Engineer: The target is bacterial dihydrofolate reductase, with this sequence: MHGRVFIAVSLDGFIARKDGSLDWLPGSDGASDQPAEDFGYQQFMDGIDVLVMGRHTFETVLSFGTWPYGDKRVIVLSSQLISLPDDLPVSVEVRNSSPTQLFRDLASEDLHNAYIDGGITIQRFLAAGLIDELIITRIPTLIGEGLPLFGALAQDIPLQHRETRTFENGFVQSRYAVQSAVSSD

The starting design is a 69-residue minibinder: GPSFWELFRRWNQPNLTRSEKIRLFAMMMRAFEEEYERSGGSEDAEDFRHFFFFLMSMMLSALDSMEDQ

A model of the two together, with the target as the first chain:
Amino acid sequence: MHGRVFIAVSLDGFIARKDGSLDWLPGSDGASDQPAEDFGYQQFMDGIDVLVMGRHTFETVLSFGTWPYGDKRVIVLSSQLISLPDDLPVSVEVRNSSPTQLFRDLASEDLHNAYIDGGITIQRFLAAGLIDELIITRIPTLIGEGLPLFGALAQDIPLQHRETRTFENGFVQSRYAVQSAVSSD
Amino acid sequence: GPSFWELFRRWNQPNLTRSEKIRLFAMMMRAFEEEYERSGGSEDAEDFRHFFFFLMSMMLSALDSMEDQ
Repeated sequence: MHGRVFIAVSLDGFIARKDGSLDWLPGSDGASDQPAEDFGYQQFMDGIDVLVMGRHTFETVLSFGTWPYGDKRVIVLSSQLISLPDDLPVSVEVRNSSPTQLFRDLASEDLHNAYIDGGITIQRFLAAGLIDELIITRIPTLIGEGLPLFGALAQDIPLQHRETRTFENGFVQSRYAVQSAVSSD
Repeated sequence: GPSFWELFRRWNQPNLTRSEKIRLFAMMMRAFEEEYERSGGSEDAEDFRHFFFFLMSMMLSALDSMEDQ
């Protein structure tokens, strides 16, 4: 079972301003040229067997009134009982387990690739040693402060570079393998 | 109703609470769906749809990292 991350950051390491603003992204003002590029998001999603999210992220998505993930398998980690609305796909379920136990259970179900989404959820899975791959898109802007992609770490996590792509708008996307997840015996 | 880009500009205003951003995000989802349906699924609309999902993932990550207010 492999945890995978796909996310963009400012060049100086922030996913958003402190207030959640994304006004620093190219095209955020609605200029006439919209990007025709998803920076590999759909290709990444095509390789994912299951989305994993925390309860707060799930509640946010529910507030939209429409389900944006189609029939992709989604697991909501929650220690609290959650009633699922009747109109959600049958591929959506709630589990009360630790991140580590979830990955053991998913591996026994012959699943291989989990998309770990949400800033806090990414940090939890990284701290548990469950993230195997980071695909990080660096946006060529310094914003000085904001919501960091990564939180405090108990120890350094060595990475192995796999690939870098560049885009015409100045984005640079790099894929890293996380070595500590590979060395668990 | 307001366009997707008008709502995104509101999302980017300073000092909005997490709850206010969630409400704007839900309105943006609705505005995107209405504009996409109106386009008839053209190639330009498909390109924008792919960018929209990229942007949606960024907004969800920002909301998840914000403290409750």

How does it sit?

Analyst: All structures and binding changes here come from a computational model judging predicted interfaces, with nothing measured. Three binder helices meet the target. The first lies along the loop around target S21 and L22, the second covers target T60 and F64, and the third runs from target A36 and Y41 past A8 to the region around G118.

Engineer: What happens with F to W at position 53 and M to W at position 59?

Analyst: The mutant is predicted to bind far more weakly. Both sites are on helix 3. Binder W53 still meets target Y41, but W59 leaves target L22 for T60 and F64. Binder F8 also loses L22, and binder K21 loses its hydrogen bond to the target D19 backbone. The bulky rings may displace the binder, though neither can be blamed separately.

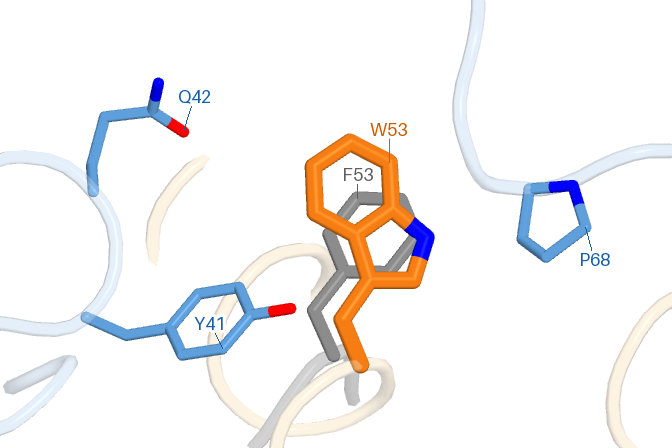
F to W at binder position 53 near target Y41, Q42 and P68, with the old side chain gray, the new one orange and target residues blue. The close-ups each come from a single predicted structure, whose polar contacts are dashed; the text counts only contacts that most of the models share.

Engineer: And F to N at position 53?

Analyst: That is predicted to be advantageous, and it becomes the current lead. Binder N53 keeps the contact with target Y41, so an aromatic ring seems unnecessary. Binder R18 gains hydrogen bonds to target H56 and T60, while binder E33 loses one to target T66. The smaller polar side chain may let the helices settle differently.

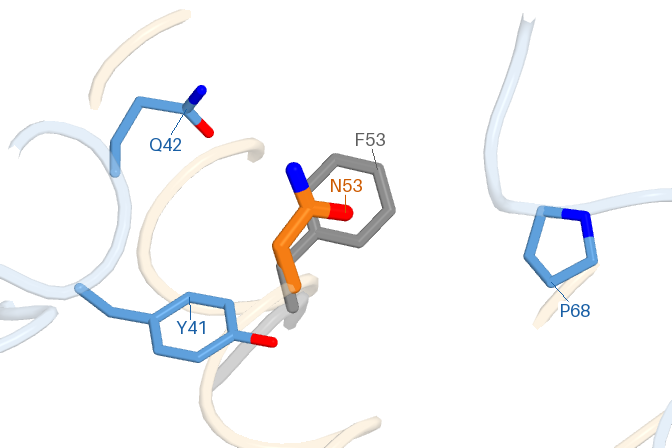
F to N at binder position 53, beside target Y41, Q42 and P68.

Engineer: How about A to S at position 26 with M to A at position 58?

Analyst: Predicted binding is weaker. On helix 2, binder S26 trades contact with target F64 for a hydrogen bond to the S63 backbone. Binder M58 reaches target I7, A8, I15 and L22, whereas alanine only grazes L22 and L25. An emptied pocket is a plausible cause, but the serine may contribute.

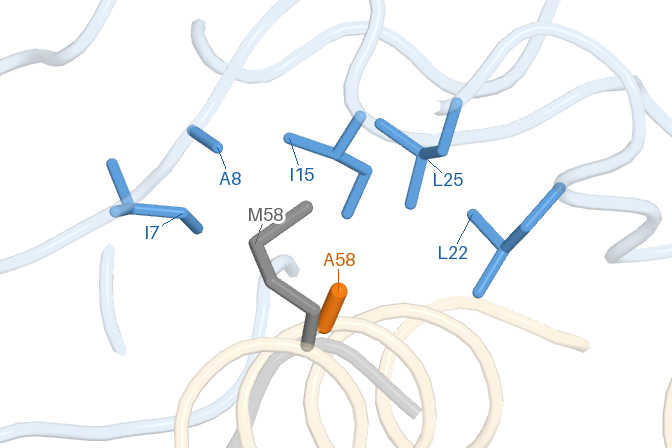
M to A at binder position 58, with target I7, A8, I15, L22 and L25.

Engineer: What about F to P at position 51 and L to G at position 60?

Analyst: The pair is predicted to be severely damaging. Binder P51 keeps target A36 but loses E37, and G60 gives up the leucine's hold on target V61 and F64. Proline and glycine also tend to destabilize helices, so helix 3 may suffer in both shape and packing.

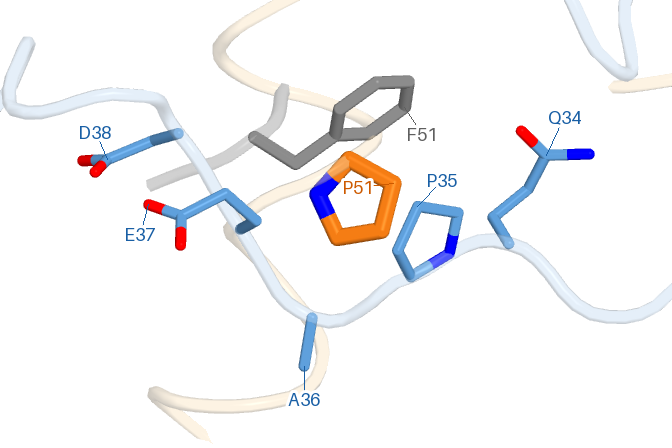
F to P at binder position 51, along target Q34 through D38.

Engineer: Take M to Q at position 58 with D to E at position 64.

Analyst: This mutant is predicted to bind more tightly and takes over as the current lead. Binder Q58 touches less of the pocket than methionine but hydrogen-bonds to the target A8 backbone. Binder E64 exchanges the aspartate's bond to target T57 for bonds to the backbone of G119, I120 and T121, and to the T121 side chain. Those residues begin a helix, where exposed backbone NH groups suit a carboxylate. Either substitution could supply the gain, which comes despite binder R18 losing target H56.

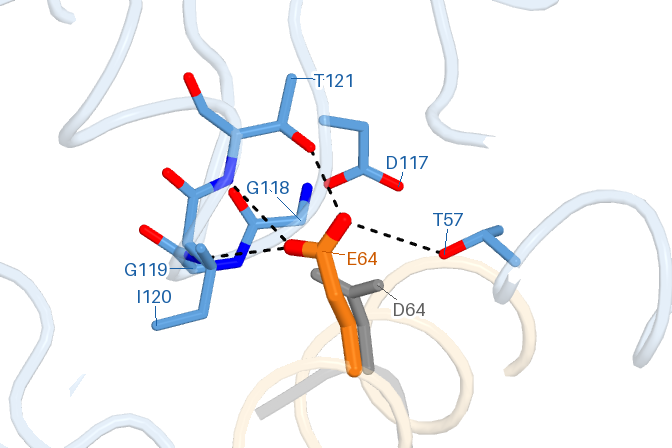
D to E at binder position 64, with target T57 and D117 through T121.

Engineer: What do K to R at position 21, H to R at position 50 and D to L at position 68 do?

Analyst: Together they are predicted to be tolerated, without gain, so the current lead stays. On helix 2, binder R21 keeps the backbone bond to target D19 and adds a salt bridge with it. Binder R50 touches target D38 and Q42 as histidine does, and L68, in the tail, still rests against target I120.

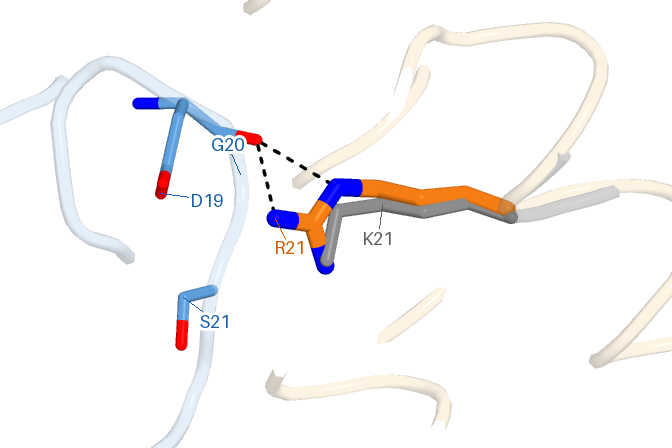
K to R at binder position 21, next to target D19, G20 and S21.

Engineer: And K to R at position 21 alone?

Analyst: Predicted binding is again about unchanged. The salt bridge to target D19 appears, while binder F8 loses target L22, as in the triple mutant. These may offset each other, or an exposed charge pair may be worth little. Lysine stays.

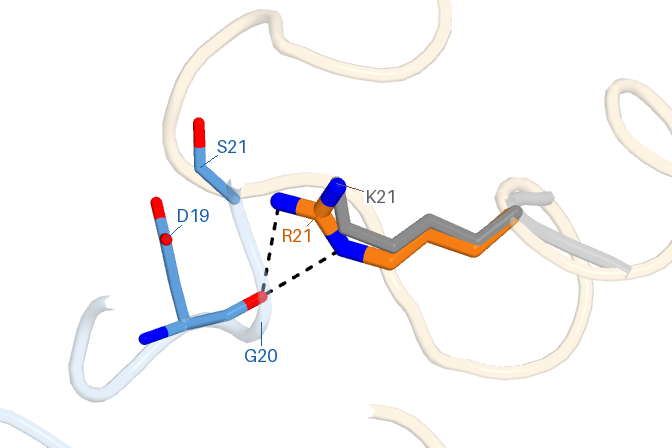
K to R at binder position 21, facing target D19, G20 and S21.

Engineer: What about F to M at position 25?

Analyst: It is predicted to be tolerated, with no advantage to carry forward. Either binder side chain lies against target F64, suggesting that hydrophobic contact suffices without ring stacking.

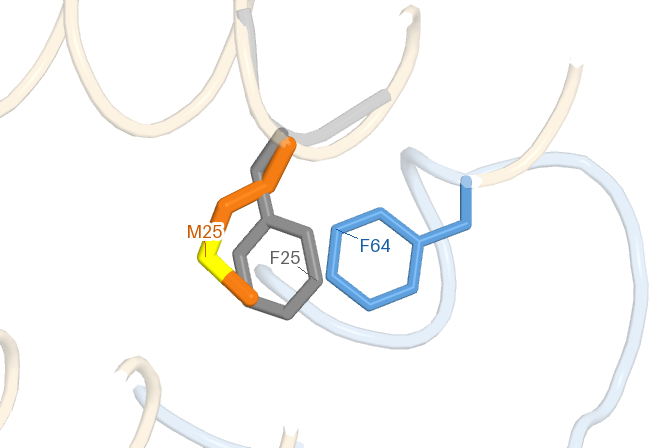
F to M at binder position 25, against target F64.

Engineer: How does the current lead take W to F at position 11, M to Y at position 29 and H to R at position 50?

Analyst: Tighter binding is predicted, and all three enter the current lead. Binder position 11 only skims the loop around target G20 either way. Binder Y29 keeps target F64 and P68, and R50 keeps target D38 and Q42. Binder F25 gains target T60, and binder M56 gains target F64. Tyrosine may fill out this hydrophobic patch, but the contacts don't single out a cause, and R50 also appears in an earlier mutant with no gain.

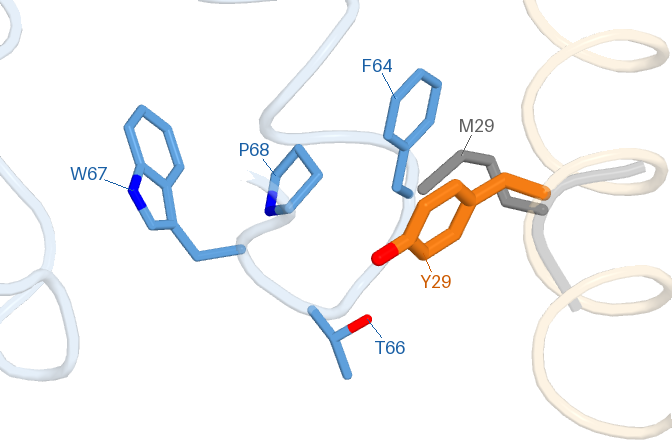
M to Y at binder position 29, with target F64, T66, W67 and P68.

Engineer: What about W to M at position 5 and F to V at position 25?

Analyst: The model predicts little difference in binding, so neither is kept. On helix 1, binder W5 lies against target G27 and G30, while methionine only brushes that loop. Binder V25 retains target F64 but loses T60. New hydrogen bonds, including binder R30 to the target S63 backbone, may compensate.

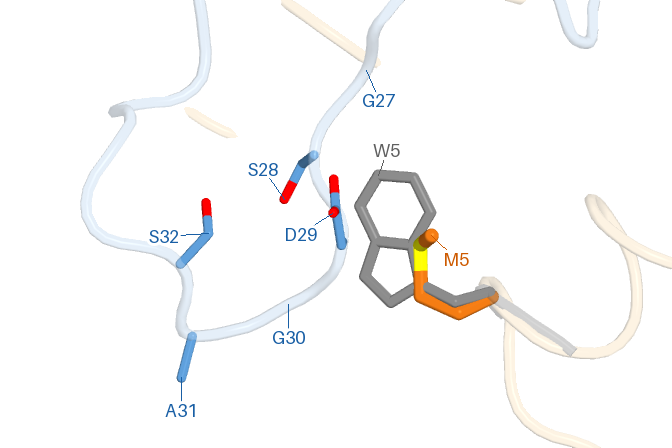
W to M at binder position 5, beside target G27 through S32.

Engineer: Consider E to Q at position 33, R to L at position 50 and F to K at position 54.

Analyst: That combination is predicted to be damaging. Binder Q33 lacks the glutamate's hydrogen bond to target T66, L50 loses target Q42, and K54 loses target F6 and A8. Placing a charge near the target's aromatic F39 and Y41 could be costly, though the three effects can't be separated.

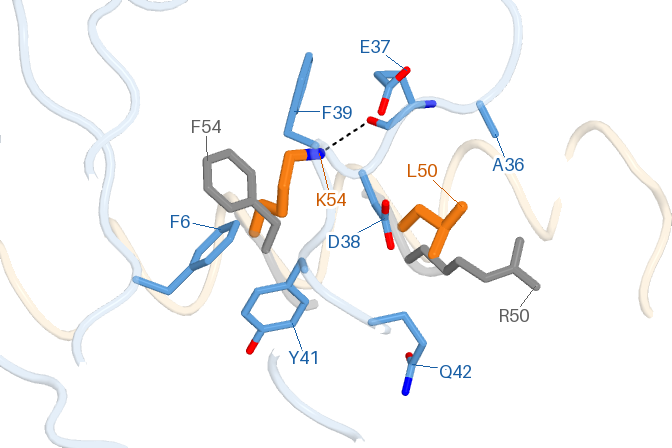
F to K at binder position 54 and R to L at position 50, with target F6, A36 through F39, Y41 and Q42.

Engineer: And E to A at position 43, F to D at position 51 and S to P at position 57?

Analyst: This mutant is predicted to bind more weakly. Binder position 43 has no lasting target contact either way. Binder D51 loses target E37 and hardly reaches A36, perhaps repelled by that acidic loop. Binder P57 loosens the contact with target Y41 and may kink helix 3.

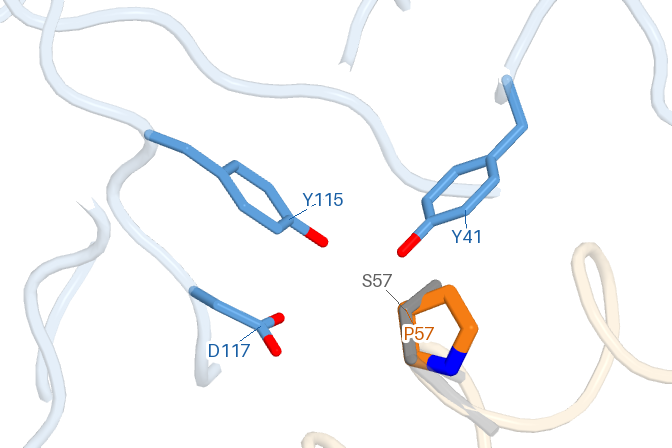
S to P at binder position 57, near target Y41, Y115 and D117.

Engineer: What about L to F at position 55 with M to G at position 66?

Analyst: Binding is predicted to be much weaker. Binder F55 makes fuller contact with target L25, but G66, just past helix 3, gives up target D19 and G20. Binder N12 also loses its hydrogen bonds to target S21. Either crowding by the ring or removal of the methionine could loosen the grip on this loop.

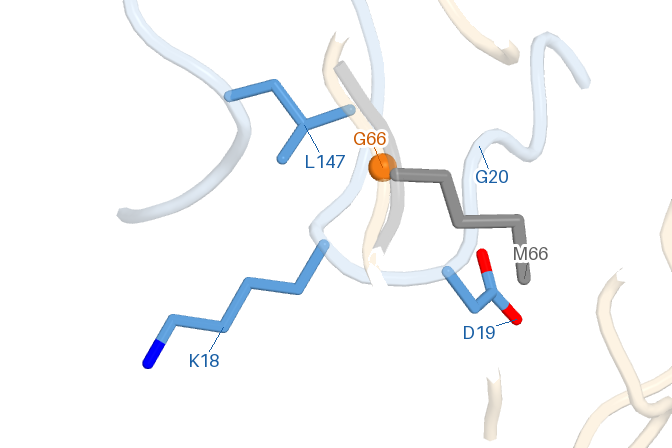
M to G at binder position 66, with target K18, D19, G20 and L147.

Engineer: What does F to A at position 54 do?

Analyst: It is predicted to be tolerated, leaving the current lead in place. Binder A54 loses target F6, A8 and F39 but keeps D38 and Y41. Binder S57 gains a hydrogen bond to target Y115, and binder Q58 one to the target I15 backbone, possibly compensating. So losing this ring probably doesn't by itself explain the mutant containing K54.

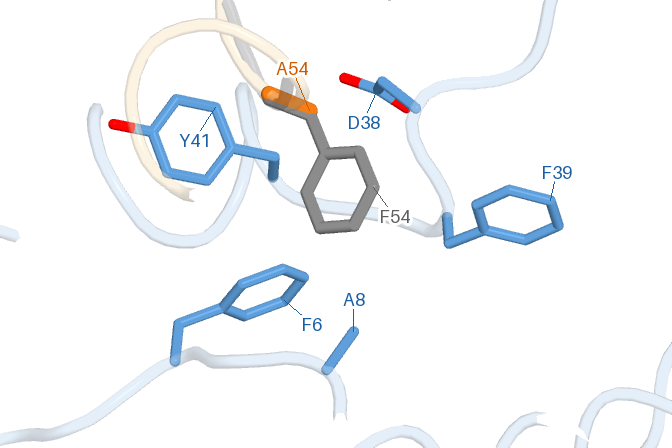
F to A at binder position 54, among target F6, A8, D38, F39 and Y41.

Engineer: And M to R at position 59?

Analyst: The substitution is predicted to be highly damaging. Binder R59 still touches target L22, but binder F8 loses that leucine, and binder E33 and R50 lose target T66 and Q42. A large charged group probably fits this hydrophobic spot poorly. Tryptophan here also belongs to a much weakened mutant, consistent with limited room.

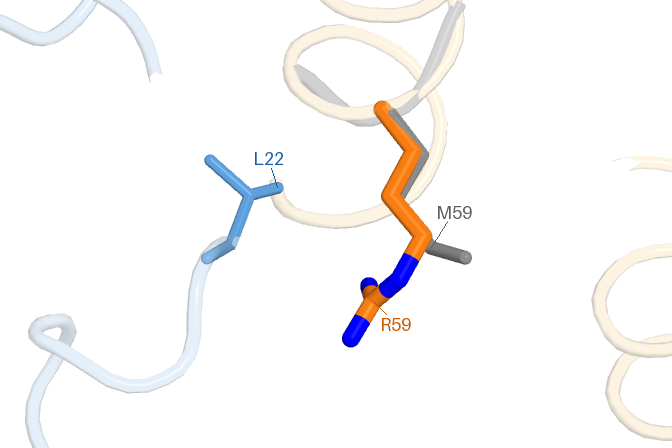
M to R at binder position 59, against target L22.

Engineer: Which design is best overall?

Analyst: The current lead, predicted to bind far more tightly than the start, with a confidently modelled interface. It carries F11, Y29, R50, N53, Q58 and E64: GPSFWELFRRFNQPNLTRSEKIRLFAMMYRAFEEEYERSGGSEDAEDFRRFFNFLMSQMLSALESMEDQ

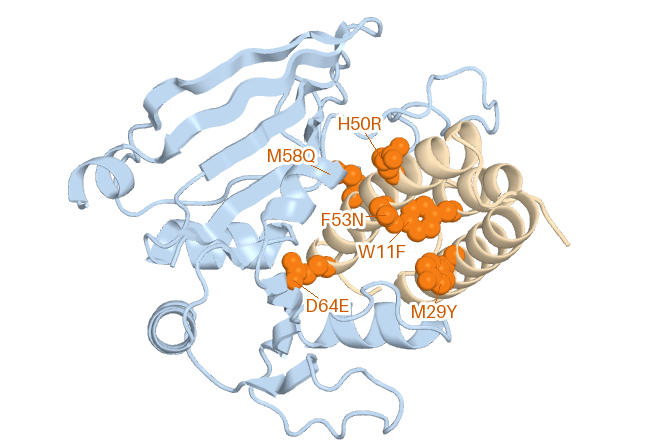
The whole final complex, with the target pale blue, the binder pale orange and side chains that differ from the start as orange spheres.

Engineer: What does this target want from a binder?

Analyst: The predictions favor hydrophobic cover for target L22 and the patch around F64, combined with polar groups that reach the target backbone. In the binder, the clearest single-position preferences are methionine over arginine at 59 and asparagine over phenylalanine at 53. Q58 and E64 are favored as a pair, bonding to target A8 and G119 through T121. Y29 is favored alongside F11 and R50.

Combined substitutions suggest keeping F51, L60 and M66, along with N12's hydrogen bonds to the loop around target S21. Binder positions 21, 25 and 54 have latitude, accepting arginine, methionine and alanine respectively. The predictions discourage charge or extra bulk at 59 and, less conclusively, charge at 51 or 54, alanine at 58, and proline or glycine within helix 3.